The target was VapC, a bacterial ribonuclease, of which the sequence here may represent a single domain. The site combined a helix, the loop and strand that follow it, and part of a second helix, and the binder was a nanobody (VHH).

Target sequence: MKLVCDTSIFIDKLRGGKRWDEFVESVEGDVNLYLPTIVVFELYSGKSTKRAGEVKKLNQVIKYFERVELTEQIARRAGEIYRDGVKDLQVPDYVIAATALELGAEVMTLNRKHFAKIPGVRVFEF

Starting nanobody: QVQLQESGGGLVQPGGSLRLSCAASGFTLSESRQSWVRQAPGEGREWVSYISSSGKRKYYARSVKGRFTIARDNVKNTLYLLMDSLKSDDTAVYYCARSDPFRTSIKTIEHWGQGTQVTVSS

The two are predicted to dock like this:
Amino acid sequence: MKLVCDTSIFIDKLRGGKRWDEFVESVEGDVNLYLPTIVVFELYSGKSTKRAGEVKKLNQVIKYFERVELTEQIARRAGEIYRDGVKDLQVPDYVIAATALELGAEVMTLNRKHFAKIPGVRVFEF
Amino acid sequence: QVQLQESGGGLVQPGGSLRLSCAASGFTLSESRQSWVRQAPGEGREWVSYISSSGKRKYYARSVKGRFTIARDNVKNTLYLLMDSLKSDDTAVYYCARSDPFRTSIKTIEHWGQGTQVTVSS
Repeated sequence: MKLVCDTSIFIDKLRGGKRWDEFVESVEGDVNLYLPTIVVFELYSGKSTKRAGEVKKLNQVIKYFERVELTEQIARRAGEIYRDGVKDLQVPDYVIAATALELGAEVMTLNRKHFAKIPGVRVFEF
Repeated sequence: QVQLQESGGGLVQPGGSLRLSCAASGFTLSESRQSWVRQAPGEGREWVSYISSSGKRKYYARSVKGRFTIARDNVKNTLYLLMDSLKSDDTAVYYCARSDPFRTSIKTIEHWGQGTQVTVSS
């Protein structure tokens, strides 16, 4: 299976949440994990990443992820989703959704309702 | 450096028992998934068992289920394979390995021990 993770998953882990650990414990097959670079931007915009210990904790999670750059093709699709889509989402949400659609991946998020509104996006149930 | 060292193999009669040990250094066993893999003479490598990072989930190949038990001692940082009711088909070199929790293929394993020989013969 292919999963694109949004920022909410990593923030929960960094704040002591157990959702990531429970997911890892439950994995029984091959999982391709993808980290859009817009999510890297959001993670490093947090003041906690000024601390080496927090960066080390983050790196222990994201080491399993293949980075996905914001290509022109993904940016175009994100713009089309915004143009034709639901209101009240943030720019990173459109980029994450477009990344998932281009990869044929499901979105793993704690903000399920945000992504469920976007046509064609599958939200991973955990 | 991540290192894994197996021990406890030997010659045993059919129906006998062995306990394999795997001493780990350079990492803590509770941080990852570990596996036992075996290779019989002239055959490919076959996964035998794995244990989750928490130690709460344990999986066995159908050929060994009910006869083998994977266990872990986090204080000694040592992985075990308890083998009961051994058969001649269990004759192999047994390896312990640190495995990626998101990969099931043996080919993706990056850290192996040197192996310990188990021989089951009458």

Residues are numbered sequentially along each chain, not by an antibody scheme. All structures, and the direction of every change in binding, were computed predictions that no measurement has checked.

On the target, the first helix supplied Trp20, Asp21 and Phe23 through Ser26, the loop Val27 through Asp30, the strand Val31 through Leu33, and the second helix Lys63 and Tyr64. In the starting model, the nanobody's CDR2 met the acidic Glu25 and Glu28, its CDR1 reached the backbone of Val27, and its CDR3 lay against the hydrophobic residues, the loop and the strand. Each variant was made from and compared with the reference, meaning the best design up to that point.

The first variant combined Ser99 to Gly with Phe102 to Gly in CDR3, and it ranked far worse. Ser99 had made no lasting contact, whereas Phe102 had nestled among target Trp20, Phe23, Val24, Val27, Val31, Leu33 and Tyr64, with a backbone hydrogen bond to the backbone of Val31. The variant could not be placed reliably on the target. Loss of the ring was a likely cause, but the glycines could also have loosened the loop, and the paired substitutions left these effects unseparated.

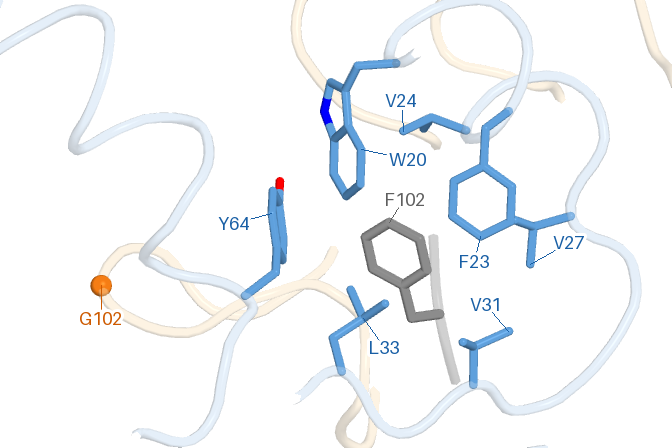
Phe102 to Gly, with the variant laid onto the earlier design's pose, showing the old side chain in gray, the new residue in orange and target residues including Trp20, Phe23 and Tyr64 in blue. Each close-up shows one of several predicted models, with close polar atoms joined by dashes; the text goes by what most predictions agree on, which may be fewer bonds.

Ser54 to Phe, in CDR2, ranked better and became the reference. The serine had hydrogen-bonded to target Glu25. The phenylalanine bonded to that residue through its backbone and rested against both Asp21 and Glu25, while binder Lys56 gained packing and a backbone hydrogen bond with Glu25. Even acidic side chains have carbon stems that a ring can cover, which probably helped here.

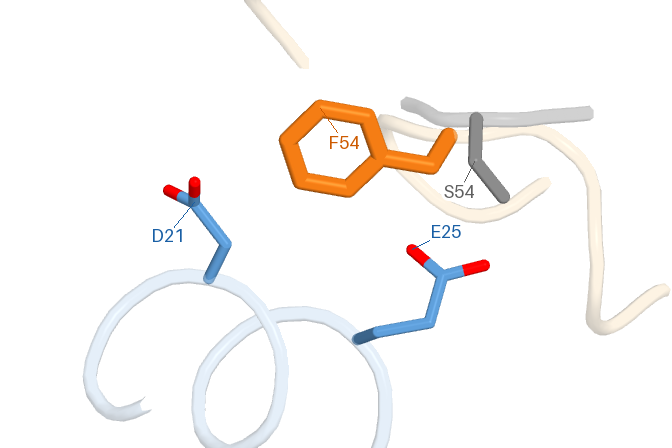
Ser54 to Phe, beside target Asp21 and Glu25.

With Ser53 to Pro, the modelled interface improved, and this substitution was also carried forward. The serine had only grazed target Val24 and Glu25, but the proline settled against Val24. Binder Arg57 gained a hydrogen bond to the Glu25 backbone, while binder Arg33 lost its bond to the Val27 backbone. Proline's nonpolar ring suited a valine neighbour and may also have steadied CDR2.

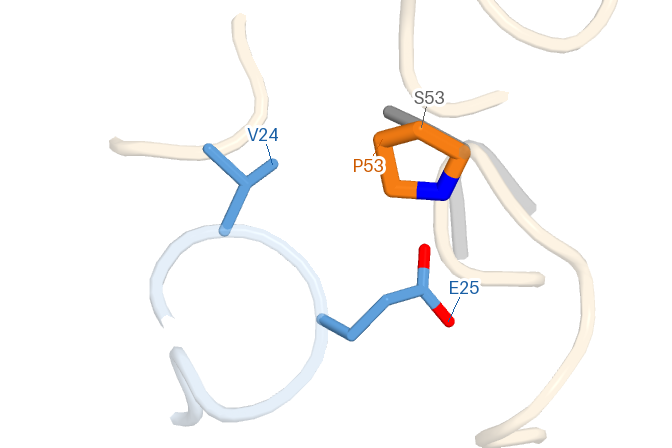
Ser53 to Pro, with target Val24 and Glu25.

Changing Arg103 to His in CDR3 gave a variant that ranked worse. Arginine had formed hydrogen bonds with the target strand, at the Val31 backbone and at Asn32, whereas histidine made only glancing contact there. The bond from binder Arg57 to the Glu25 backbone and the packing of binder Thr104 against target Asp30 also disappeared. The shorter, stiffer side chain apparently could not reach the same partners.

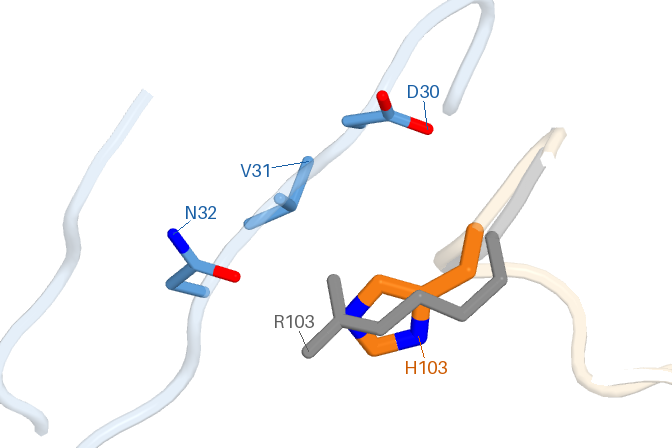
Arg103 to His, near target Asp30, Val31 and Asn32.

Pro101 to Tyr, also in CDR3, left the ranking about the same and was not kept. Either residue lay against target Val24 and Tyr64. Elsewhere in the binder, Arg33, Phe54 and Gly55 gained contacts while Arg57 and Thr104 lost some. The position seemed to have room for a larger ring without profiting from it.

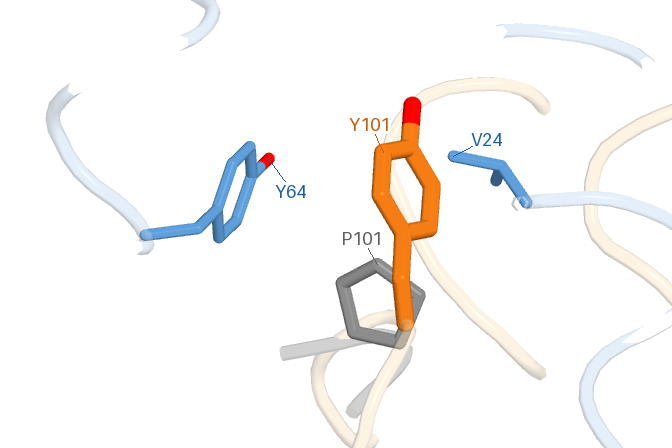
Pro101 to Tyr, with target Val24 and Tyr64.

The modelled interface deteriorated sharply with Phe102 to Thr. Threonine kept the backbone pairing with target Val31, added another hydrogen bond to that backbone, and still touched Phe23, Val27 and Leu33. However, it no longer packed against Trp20, Val24, Val31 or Tyr64, and among other shifts binder Pro53 came away from Val24. The new polar bond was evidently poor compensation for covering less of the hydrophobic patch.

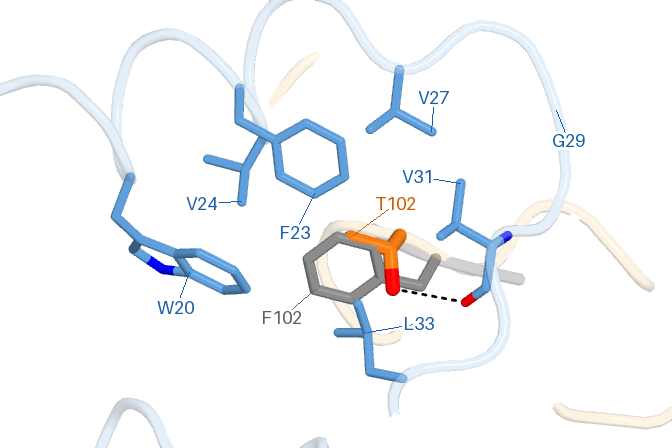
Phe102 to Thr, among target residues including Trp20, Phe23, Val27, Val31 and Leu33.

In CDR2, Ser52 to Leu ranked far worse. The serine had hydrogen-bonded to target Glu25, and with leucine no dependable binding arrangement emerged. Leucine has no hydroxyl to offer a carboxylate and needs more room, so either a lost bond or crowding could have been responsible.

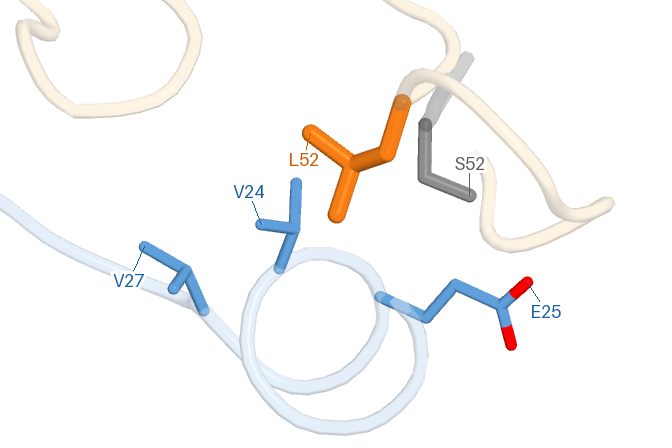
Ser52 to Leu, with target Val24, Glu25 and Val27.

Gly55 to Glu made no appreciable difference to the ranking, so the reference stood. Both residues merely brushed target Glu25. An added negative charge might have been expected to repel this acidic surface, but the side chain was probably free to point into solvent.

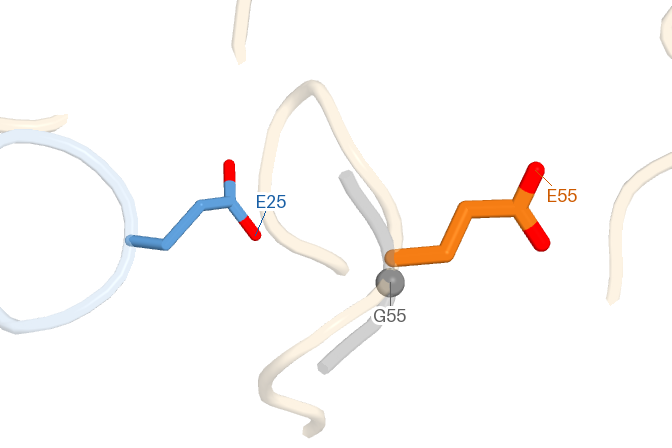
Gly55 to Glu, next to target Glu25.

The variant carrying Phe102 to Ser ranked far worse. Its position on the target was too uncertain for contacts to be assigned. Serine is polar and even smaller than threonine, so it presumably could not replace the ring's packing between target Trp20, Leu33 and Tyr64.

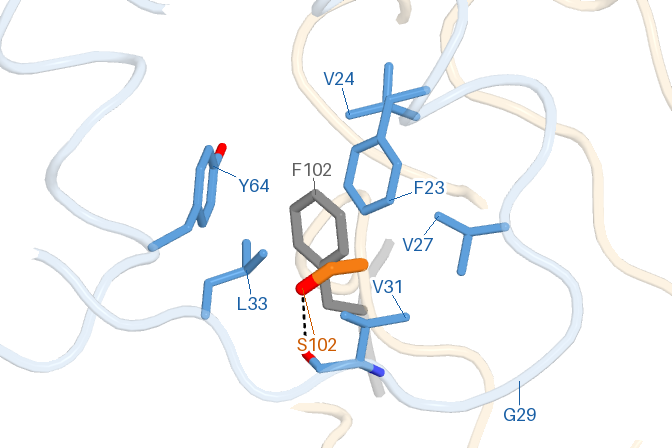
Phe102 to Ser, with target residues including Phe23, Val24, Leu33 and Tyr64.

Phe102 to Trp also caused a large deterioration in the modelled interface. Tryptophan preserved the backbone bond to target Val31 and most of the packing, but lost touch with Phe23. Binder Pro101 separated from target Tyr64, and binder Arg57 lost its bond to the Glu25 backbone. The larger ring may have fitted less deeply and displaced its neighbours, suggesting that shape mattered as well as aromatic character.

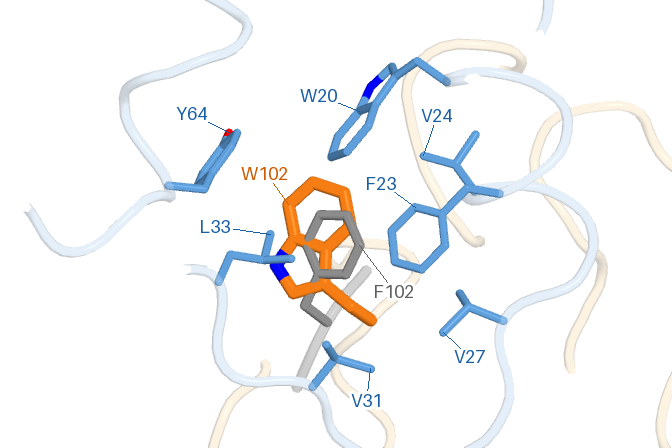
Phe102 to Trp, among target residues including Trp20, Phe23, Val31 and Tyr64.

Phe54 to Ile in CDR2, together with Lys107 to Arg in CDR3, ranked about level with the reference, and the pair was not adopted. Isoleucine reproduced the packing against target Asp21 and Glu25 and the backbone hydrogen bond, although binder Lys56 stopped packing against Glu25. Neither residue at position 107 engaged the target consistently. Nonpolar bulk may therefore have been enough at position 54, though the two substitutions could have offset each other.

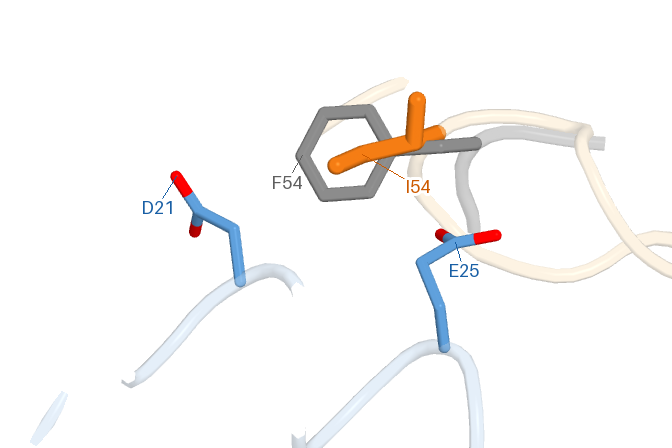
Phe54 to Ile, beside target Asp21 and Glu25.

Asp100 to Arg, in CDR3, ranked far worse. Aspartate had leaned on target Tyr64, whereas arginine found no stable partner. Binder Pro53 and Pro101 both lost their packing against Val24, and at Glu25 a hydrogen bond from binder Gly55 appeared as the one from Arg57 vanished. A long, positive side chain may have been ill suited to a region that also held target Lys63, although the contacts did not establish repulsion.

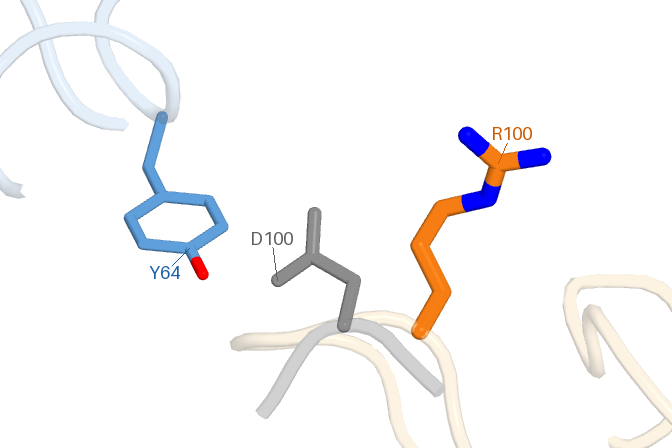
Asp100 to Arg, with target Tyr64.

With Arg103 to Gln, the modelled interface deteriorated. Glutamine retained the hydrogen bond to the target's Val31 backbone but not the one to Asn32. Histidine had also lost the Asn32 bond, which pointed to arginine's reach, and perhaps its positive charge near target Asp30, as the useful features.

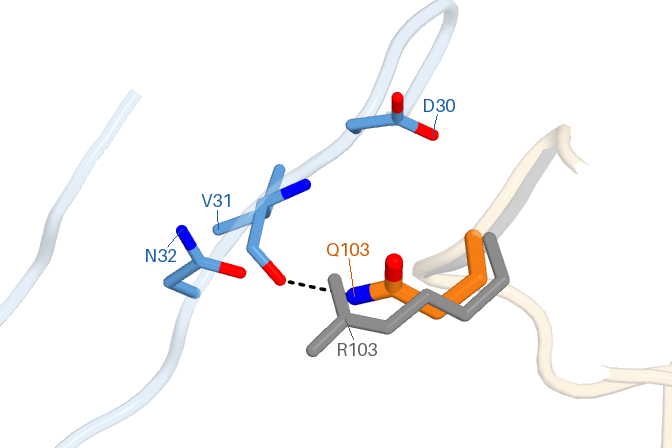
Arg103 to Gln, near target Asp30, Val31 and Asn32.

Gln34 to Thr in CDR1, combined with Lys107 to Arg, ranked better, and both substitutions entered the reference. Neither position was in sustained contact with the target before or after, so the contacts did not explain the result. An effect on loop support was possible. Neither substitution could be credited alone, since Lys107 to Arg had otherwise appeared only in another pair.

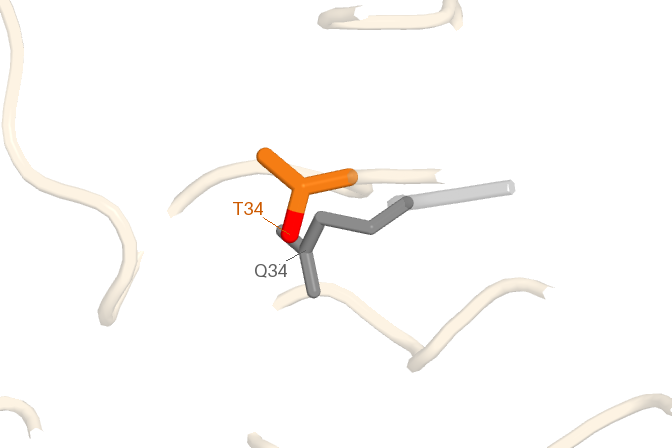
Gln34 to Thr, with no target residue close enough to be drawn.

Against this reference, Phe102 to Leu ranked far worse. The prediction gave no trustworthy placement of the nanobody, so the new contacts were unknown. Leucine is hydrophobic but lacks the broad, flat ring, and it probably could not span the patch from target Trp20 and Phe23 to Leu33 and Tyr64.

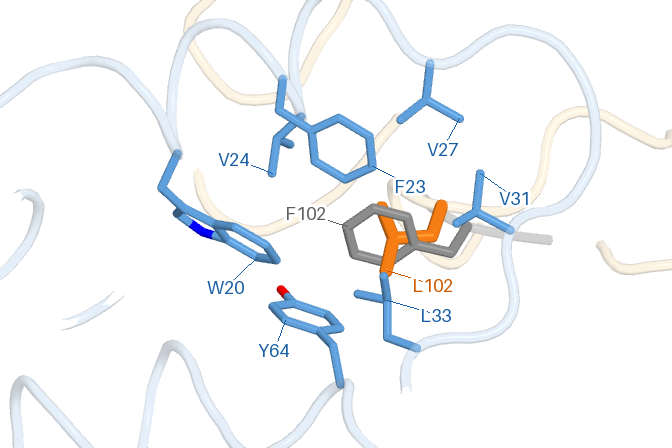
Phe102 to Leu, among target residues including Trp20, Phe23, Leu33 and Tyr64.

The best design overall carried Gln34 to Thr, Ser53 to Pro, Ser54 to Phe and Lys107 to Arg. It ranked far better than the start, and its interface was predicted with moderate confidence.

Final nanobody: QVQLQESGGGLVQPGGSLRLSCAASGFTLSESRTSWVRQAPGEGREWVSYISPFGKRKYYARSVKGRFTIARDNVKNTLYLLMDSLKSDDTAVYYCARSDPFRTSIRTIEHWGQGTQVTVSS

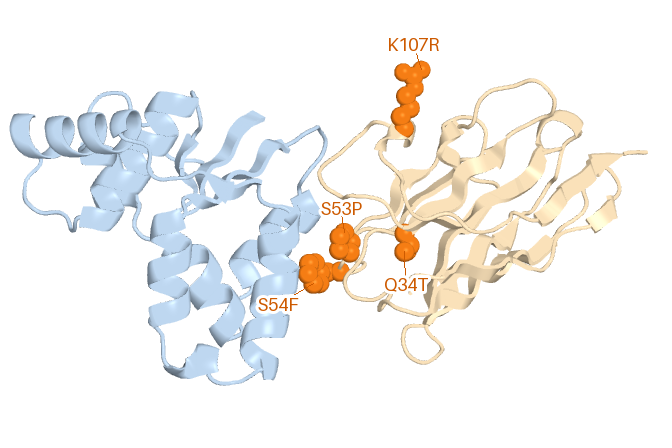
The whole final complex, with the target in pale blue, the binder in pale orange and the side chains that differ from the start as orange spheres.

For a binder to this site, the predictions favored above all a phenylalanine at position 102, filling the target's hydrophobic patch while its backbone paired with Val31. Smaller polar residues, leucine and tryptophan all ranked far worse. Around it in CDR3, they favored the long, positive Arg103 over histidine or glutamine for reaching target Asn32, and Asp100 over arginine beside target Tyr64. Position 101 accepted proline or tyrosine. Binder Thr104, which held target Gly29 and Asp30, was never varied, nor was binder Arg98, whose positive charge lay close to that of target Lys63 in the final model.

In CDR2, the predictions favored a small hydrogen-bond donor at position 52 for target Glu25, proline at 53 against Val24, and a bulky nonpolar residue at 54 over Asp21 and Glu25, while position 55 tolerated glutamate. Binder Thr34 and Arg107 were supported only as a pair. The changes to avoid, for the sake of predicted binding, were altering the size or shape of Phe102, shortening Arg103, placing a long positive side chain at 100, and exchanging the Ser52 hydroxyl for hydrophobic bulk.